The target was the DUF5615 family PIN-like protein from a Nitrospirota bacterium.

Target sequence: MRFLVDENLPFSLTQLLREFNHDVFDVADSSLRGSPDERLWKLSARESRVIITKDLDFPFPHISPYPPGLILIRVPDFFTGEQITRLFSKALKTMNLEDLKGQIIVVSPGQIRFRPLQSK

Starting nanobody, numbered sequentially along the chain: QVQLVESGGGLVQPGGSLRLSCAASGSITRNSSMGWYRQAPGKQRELVAHILSSGFTIYADSVKGRFTISRDNAKNTVYLQMNSLKPEDTAVYYCNERRWYRRDPYGGTYGYYDSWGQGTQVTVSS

Co-folded model of the target and the binder:
């Protein structure tokens, strides 16, 4: 599967996805570091990448076309990069990756919630 | 091309322990991960444990709590401490290095190459 990882996430999360043979665009390790979230939204839609972010400003429902999906990481500020990556690893084991399509997935300690990316 | 040499396999009774080592002929790079896969007769090769360049560790569910992967960068070596061994752990254990290379000139995306050791037999039998 193809992902875009926002720059406020730990590199170990990018490495984890790559170890499971996913194609990951890591914003922090690219020339697009510091880009506005709307630019990342458009890029993800263009390249068919599921966005992974902690940023509360996602999604952008008024900007078409949409990315295939969005994963929002909701953790306390004291979470370390390792704790975030562990949480995400557990979440991936409990979900079918096909279920990401057209969805916003909110990942938090002890909870995973799904809602449609598009309002119907 | 990196050469990988495994050692530490053997025959052990159920409940026993073994420590596997994998020495790399070159420096372990920041863009590489190393670890262990295993293959039992008639089965596909499966991940056992990997350690990422960040130090983050990945384990198969079947070995969590029993196996521990570690890395000594000064010796270019990774270790797999295997405790509470069971007959189902019987397999050939292969050391793997996955080296990442930048695919995109802008950064952000990577391809990879796998290197494999020759394998070491672990047999758990009474």
């Amino acid at each position: 599967m193809r992902f875009l990882v926002d720059e406020n996430l730990p590199f170990s999360l990018t490495q984890l996805l790559r170890e499971f043979n996913h194609d990951v665009f890591d914003v922090a390790d690219s020339s697009l570091r510091g880009s506005p979230d709307e630019r990342l939204w458009k890029l993800s839609a263009r390249e068919s990448r599921v966005i992974i972010t902690k940023d509360l400003d996602f999604p952008f429902p008024h900007i078409s076309p949409y990315p295939p999906g969005l994963i929002l990481i909701r953790v306390p500020d004291f979470f370390t990069g390792e704790q975030i990556t562990r949480l995400f690893s557990k979440a991936l084991k409990t979900m079918n990756l096909e279920d990401l399509k057209g969805q916003i997935i909110v990942v938090s300690p002890g909870q995973i919630r799904f809602r449609p990316l598009q309002s119907k | 091309q990196v050469q990988l040499v495994e050692s530490g396999g053997g025959l052990v009774q159920p409940g026993g322990s073994l420590r596997l080592s994998c020495a790399a002929s070159g420096s372990i790079t920041r863009n590489s991960s190393m670890g262990w896969y295993r293959q039992a007769p008639g089965k596909q090769r499966e991940l056992v444990a990997h350690i990422l360049s960040s130090g983050f560790t990945i384990y198969a569910d079947s070995v969590k709590g029993r196996f521990t992967i570690s890395r000594d960068n000064a010796k270019n070596t990774v270790y797999l401490q295997m405790n509470s061994l069971k007959p189902e752990d019987t397999a050939v254990y292969y050391c793997n290095e996955r080296r990442w290379y930048r695919r995109d000139p802008y950064g952000g995306t990577y391809g990879y190459y796998d290197s494999w050791g020759q394998g070491t037999q672990v047999t758990v039998s009474s």

Every structure and outcome here was predicted by computation, and none was measured.

The first variant, p.Phe56Met, replaced a binder CDR2 ring that lay against the target's helical residues Ser12, Glu82, Thr85 and Arg86. The mutation was predicted to be very unfavorable for binding relative to the starting design, the initial reference. No reliable pose emerged, suggesting that a flexible chain could not replace the broad, flat ring.

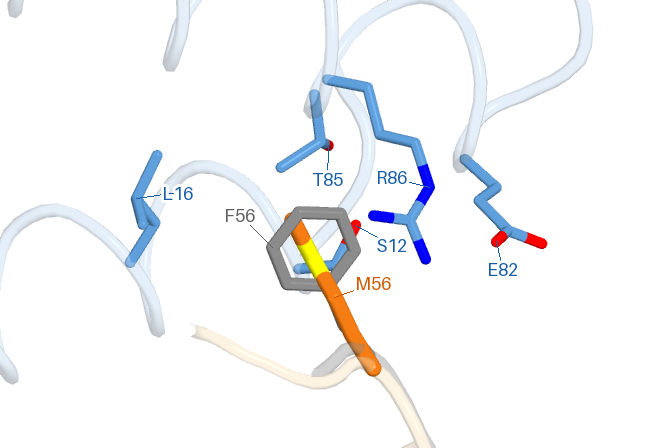
Binder p.Phe56Met near target Ser12, Glu82, Thr85 and Arg86, with the old side chain gray, the new one orange and target residues blue. In every panel, a dashed line is a polar contact in that particular model; the text counts only contacts that most of the models share.

The mutation p.Arg98Phe removed a CDR3 arginine that hydrogen-bonded to target Asn21 and the backbone of Glu19. Predicted affinity fell sharply, and the binder's placement became uncertain. Phenylalanine offers neither hydrogen-bond donors nor positive charge, which probably mattered beside a glutamate.

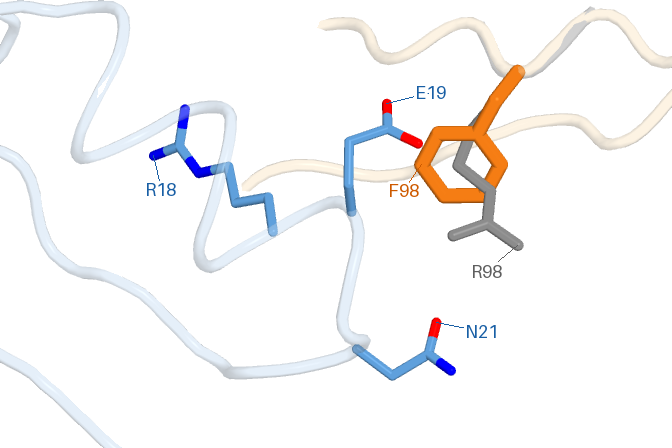
Binder p.Arg98Phe, overlaid on the reference pose, near target Arg18, Glu19 and Asn21.

In CDR1, p.Ser33Pro replaced another hydrogen-bond partner of target Glu19. The prediction was a steep decline from the reference, with no dependable pose. Proline lacks the hydroxyl and restricts the backbone, and either could have been responsible.

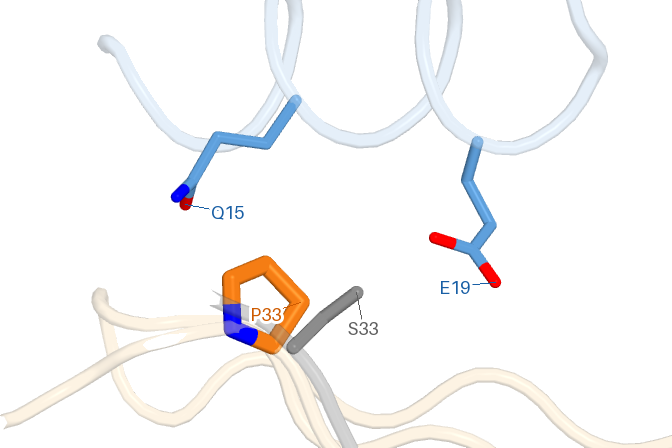
Binder p.Ser33Pro near target Gln15 and Glu19.

With p.Phe56Gln, a polar amide replaced the ring resting between the target's helices. This variant was computed to bind far worse than the reference and could not be placed reliably. As with methionine, the lost aromatic surface was the likely cause.

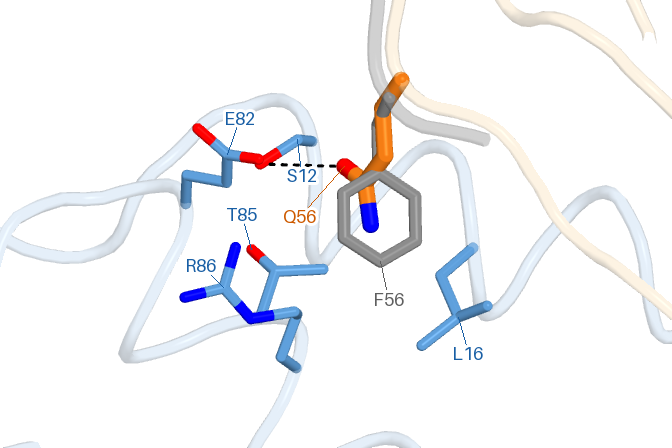
Binder p.Phe56Gln near target Ser12, Leu16 and Arg86.

Next door, p.Thr57Glu changed a residue that hydrogen-bonded to target Arg86 through both backbone and side chain. The modelled interaction kept roughly the strength of the reference, which was retained. Glu57 formed no persistent contact, despite the nearby opposite charge, so the threonine's bonds seemed dispensable.

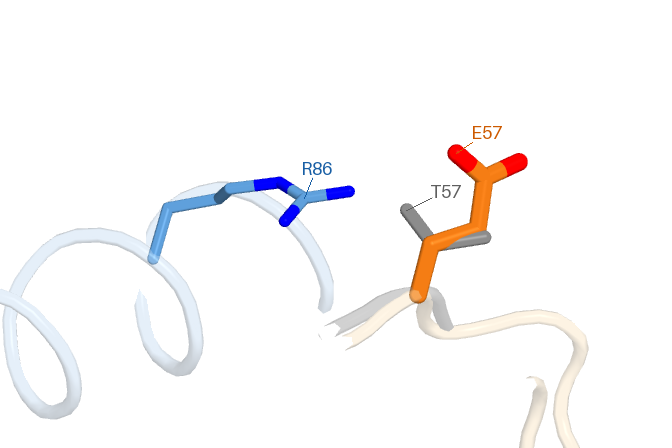
Binder p.Thr57Glu near target Arg86.

The variant p.Leu52Val/p.Arg98Phe shortened a CDR2 leucine nestled against target Gln15 and Glu19 and removed the arginine bonded to Glu19 and Asn21. The pair was predicted to be highly unfavorable and gave no trustworthy pose. Phe98 alone had been similarly damaging, so the valine's effect remained unknown.

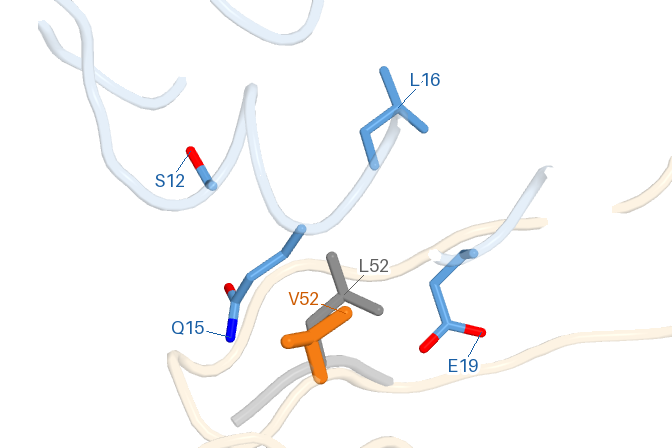
Binder p.Leu52Val, overlaid on the reference pose, near target Gln15 and Glu19.

In p.Phe56Asn/p.Thr57Asp, both CDR2 residues touching target Arg86 changed. Expected affinity dropped far below the reference, and the docking was unresolved. Losing the ring probably sufficed, although the aspartate was never tested alone.

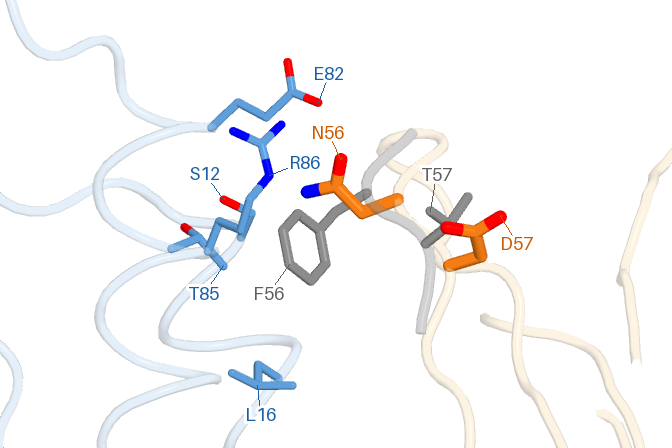
Binder p.Phe56Asn/p.Thr57Asp near target Glu82, Thr85 and Arg86.

The single mutation p.Leu52Phe enlarged the side chain lying against target Gln15 and Glu19. The calculation indicated a large decline, with no settled pose. A rigid ring may have been too bulky to sit so close to the helix.

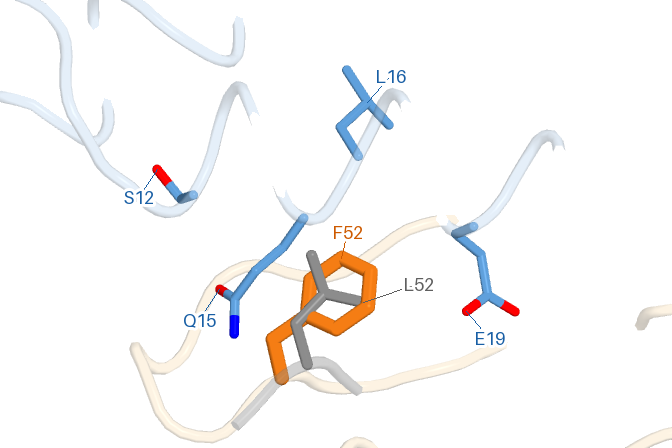
Binder p.Leu52Phe near target Gln15, Leu16 and Glu19.

In CDR3, p.Tyr110Ser trimmed a tyrosine that leaned on target Arg18 and hydrogen-bonded to Asp29. It was predicted to bind better and became the reference. Ser110 still touched Arg18 but lost the Asp29 bond. These contacts did not explain the gain, though a smaller residue may have let the loop settle more easily.

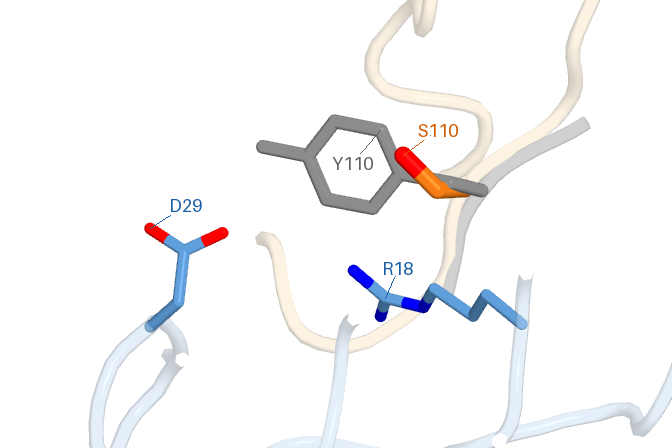
Binder p.Tyr110Ser near target Arg18 and Asp29.

The mutation p.Thr109Val swapped a hydroxyl for a methyl where CDR3 met Phe25 on a target strand. The computed interaction stayed about as strong, and the mutation was not kept. Val109 lay against Arg18 and made a backbone-to-backbone hydrogen bond with Val24. Binder Arg30 gained contacts with Phe11 and Gln15, and binder Ser54 with Ser12. However, binder Arg98 lost both hydrogen bonds and Arg102 its salt bridge to target Asp29, so gains and losses apparently cancelled.

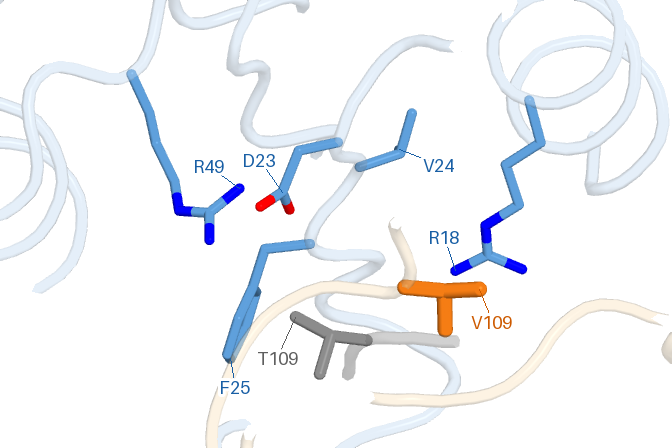
Binder p.Thr109Val near target Arg18, Val24 and Phe25.

The variant p.Leu52Tyr/p.Gly108Leu altered the leucine beside target Gln15 and Glu19, plus a CDR3 glycine whose backbone bonded to Arg18, Asp26 and Asp29. It was predicted to be strongly unfavorable, and no clear binding arrangement appeared. Crowding was plausible at either position, but the two could not be separated.

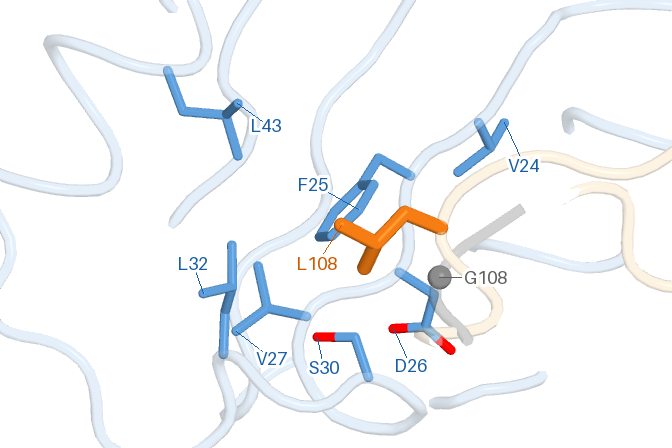
Binder p.Gly108Leu, overlaid on the reference pose, near target Phe25 and Asp26.

With p.Leu52Phe/p.Phe56Met, two CDR2 residues resting on the target's helices changed together. Modelled affinity decreased greatly, again without a reliable pose. Each mutation had been harmful alone, and moving the ring from one position to the other brought no rescue.

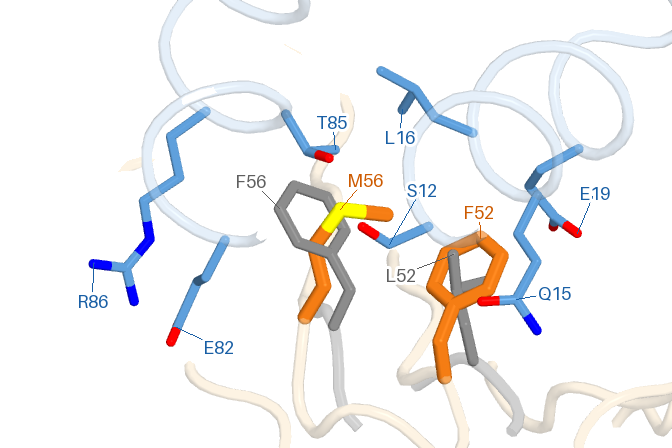
Binder p.Leu52Phe/p.Phe56Met near target Gln15, Glu19 and Arg86.

The pair p.Leu52Lys/p.Gly107Gln replaced the same leucine and a CDR3 glycine that only grazed target Phe25, Asp29 and Ser30. The prediction showed a severe decline and left the pose in doubt. Any attraction between lysine and Glu19 was seemingly outweighed by lost packing, lost glycine flexibility or both.

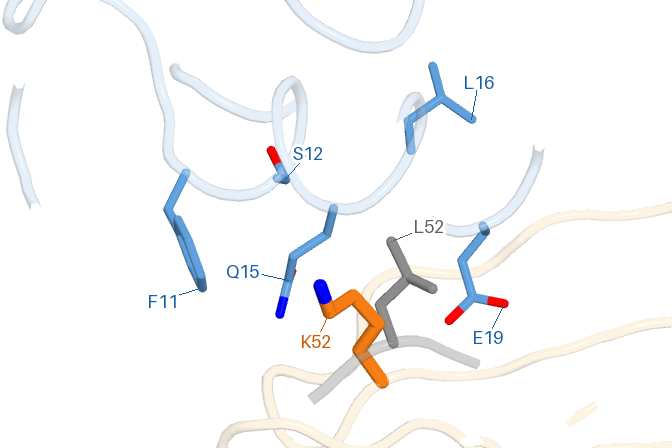
Binder p.Leu52Lys, overlaid on the reference pose, near target Gln15 and Glu19.

The mutation p.Thr109Asp put a carboxylate in place of the threonine touching target Phe25. Predicted binding was worse than the reference. Asp109 sat near target Asp23, and repulsion probably unsettled the interface. Binder Phe56, Thr57 and Trp100 each lost a contact, with Glu82, Arg86 and Glu19 respectively.

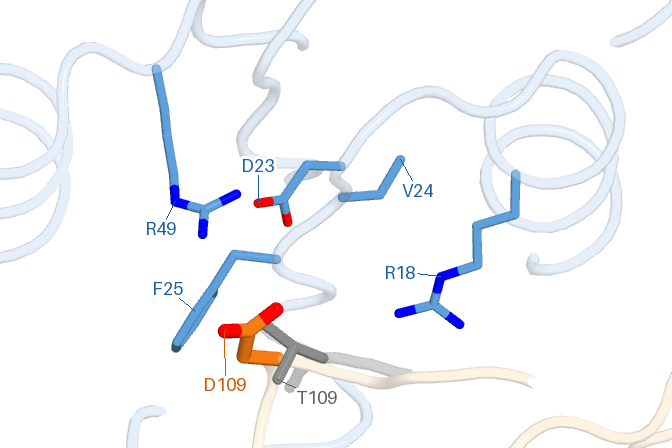
Binder p.Thr109Asp near target Asp23 and Phe25.

In CDR2, p.His50Lys replaced a histidine hydrogen-bonded to target Glu19. The modelled interaction gained strength, and this variant, still carrying Ser110, became the reference. Lys50 lay along Glu19 and formed a salt bridge with it. A full positive charge likely suited the carboxylate better than a mostly neutral histidine.

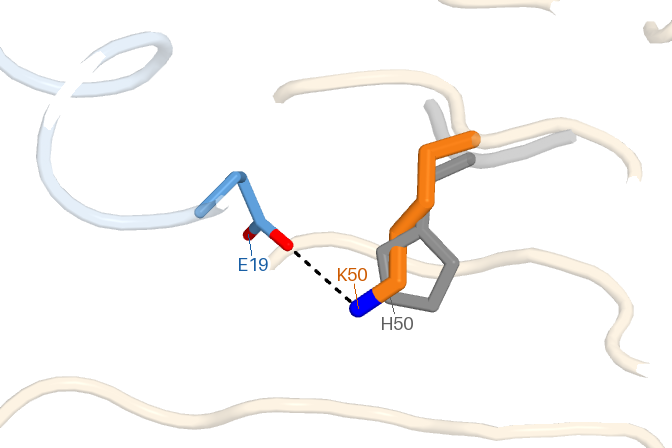
Binder p.His50Lys near target Glu19.

The variant p.Ile58His/p.Arg98Asn changed a CDR2 isoleucine touching target Leu16, Glu19 and Phe20, along with the arginine bonded to Glu19 and Asn21. It was computed to be very unfavorable and yielded no credible pose. Lost hydrophobic packing, lost charge and reach, or both could have accounted for this.

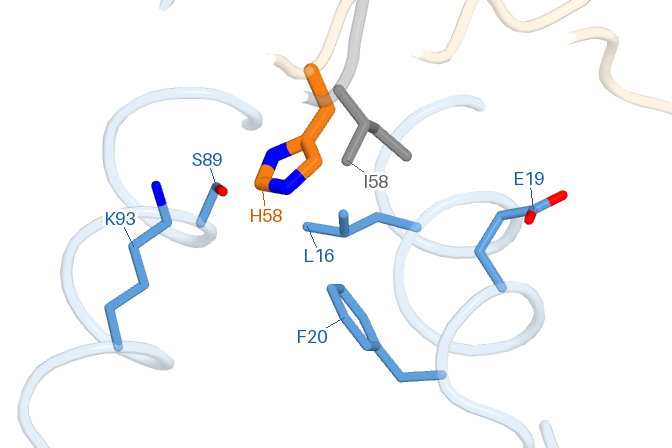
Binder p.Ile58His near target Leu16, Glu19 and Phe20.

In p.Thr109Val/p.Gly111Asp, the threonine beside target Phe25 changed together with a CDR3 glycine that had no lasting target contact. Predicted affinity increased, and both mutations entered the reference. Val109 again met Arg18 and the backbone of Val24, while Asp111 made no stable contact. Binder Arg98 traded its two hydrogen bonds for a salt bridge with Glu19, which may have helped. Valine alone had been neutral, but that was before Lys50 was introduced, so neither mutation could be credited separately.

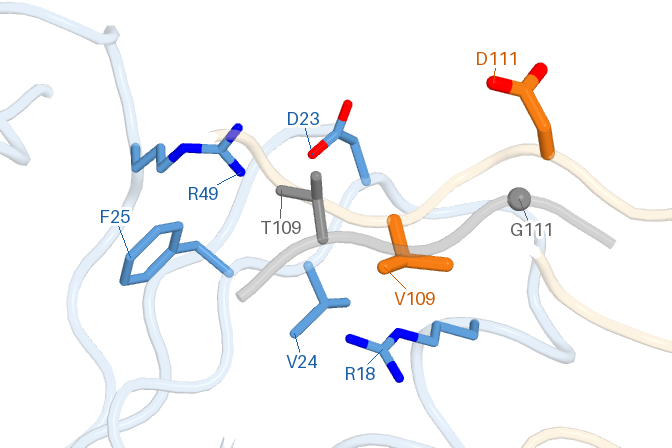
Binder p.Thr109Val/p.Gly111Asp near target Arg18, Asp23 and Val24.

The variant p.Ser53Gln/p.Phe56Trp enlarged a CDR2 serine hydrogen-bonded to target Gln15 and the ring between the helices. The prediction was a large decline from the reference. Gln53 only brushed Gln15, while Trp56 kept Glu82, Thr85 and Arg86 but lost Ser12. Either larger side chain might have pushed CDR2 away from the helix carrying Ser12 and Gln15.

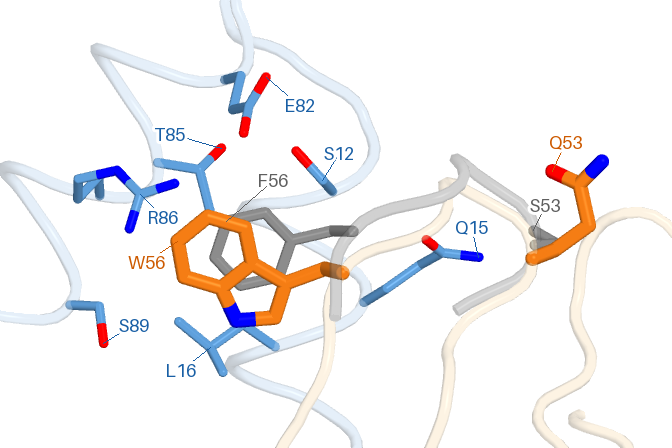
Binder p.Ser53Gln/p.Phe56Trp near target Ser12, Gln15 and Arg86.

The best design was therefore p.His50Lys/p.Thr109Val/p.Tyr110Ser/p.Gly111Asp. It was predicted to bind far better than the start, with moderate confidence in its interface. In this model, binder Ser110 touched and hydrogen-bonded to target Asp23.

Final sequence: QVQLVESGGGLVQPGGSLRLSCAASGSITRNSSMGWYRQAPGKQRELVAKILSSGFTIYADSVKGRFTISRDNAKNTVYLQMNSLKPEDTAVYYCNERRWYRRDPYGGVSDYYDSWGQGTQVTVSS

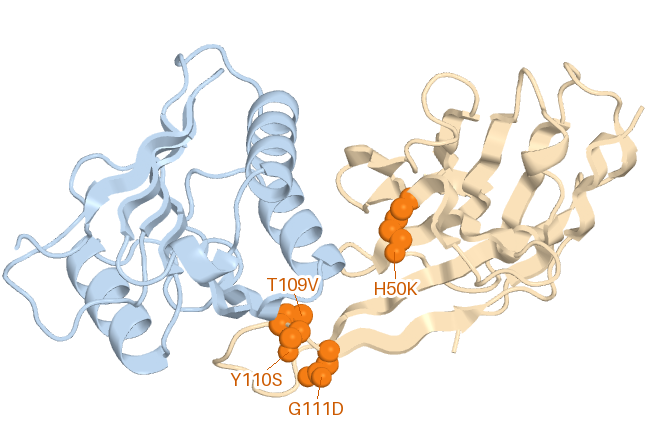
The final complex, with the target pale blue, the binder pale orange and the side chains that differ from the start as orange spheres.

Overall, the predictions favored surrounding target Glu19 with positive charges and hydrogen-bond donors, supplied by binder Lys50, Arg98 and Ser33. Against the target's helices, they favored keeping phenylalanine at binder position 56, leucine at 52, a small polar serine at 53 and a hydrophobic isoleucine at 58, although the last two were changed only in pairs. Position 57 tolerated glutamate.

In CDR3, the favored design had an uncharged valine at 109 pairing with the target strand, a small serine at 110 and aspartate at 111. It retained Trp100 against target Arg18 and Glu19, and Arg102 paired with Asp29. The predictions argued against removing the ring at 56, placing a ring at 52 or 98, introducing proline at 33, or putting a negative charge at 109 beside target Asp23.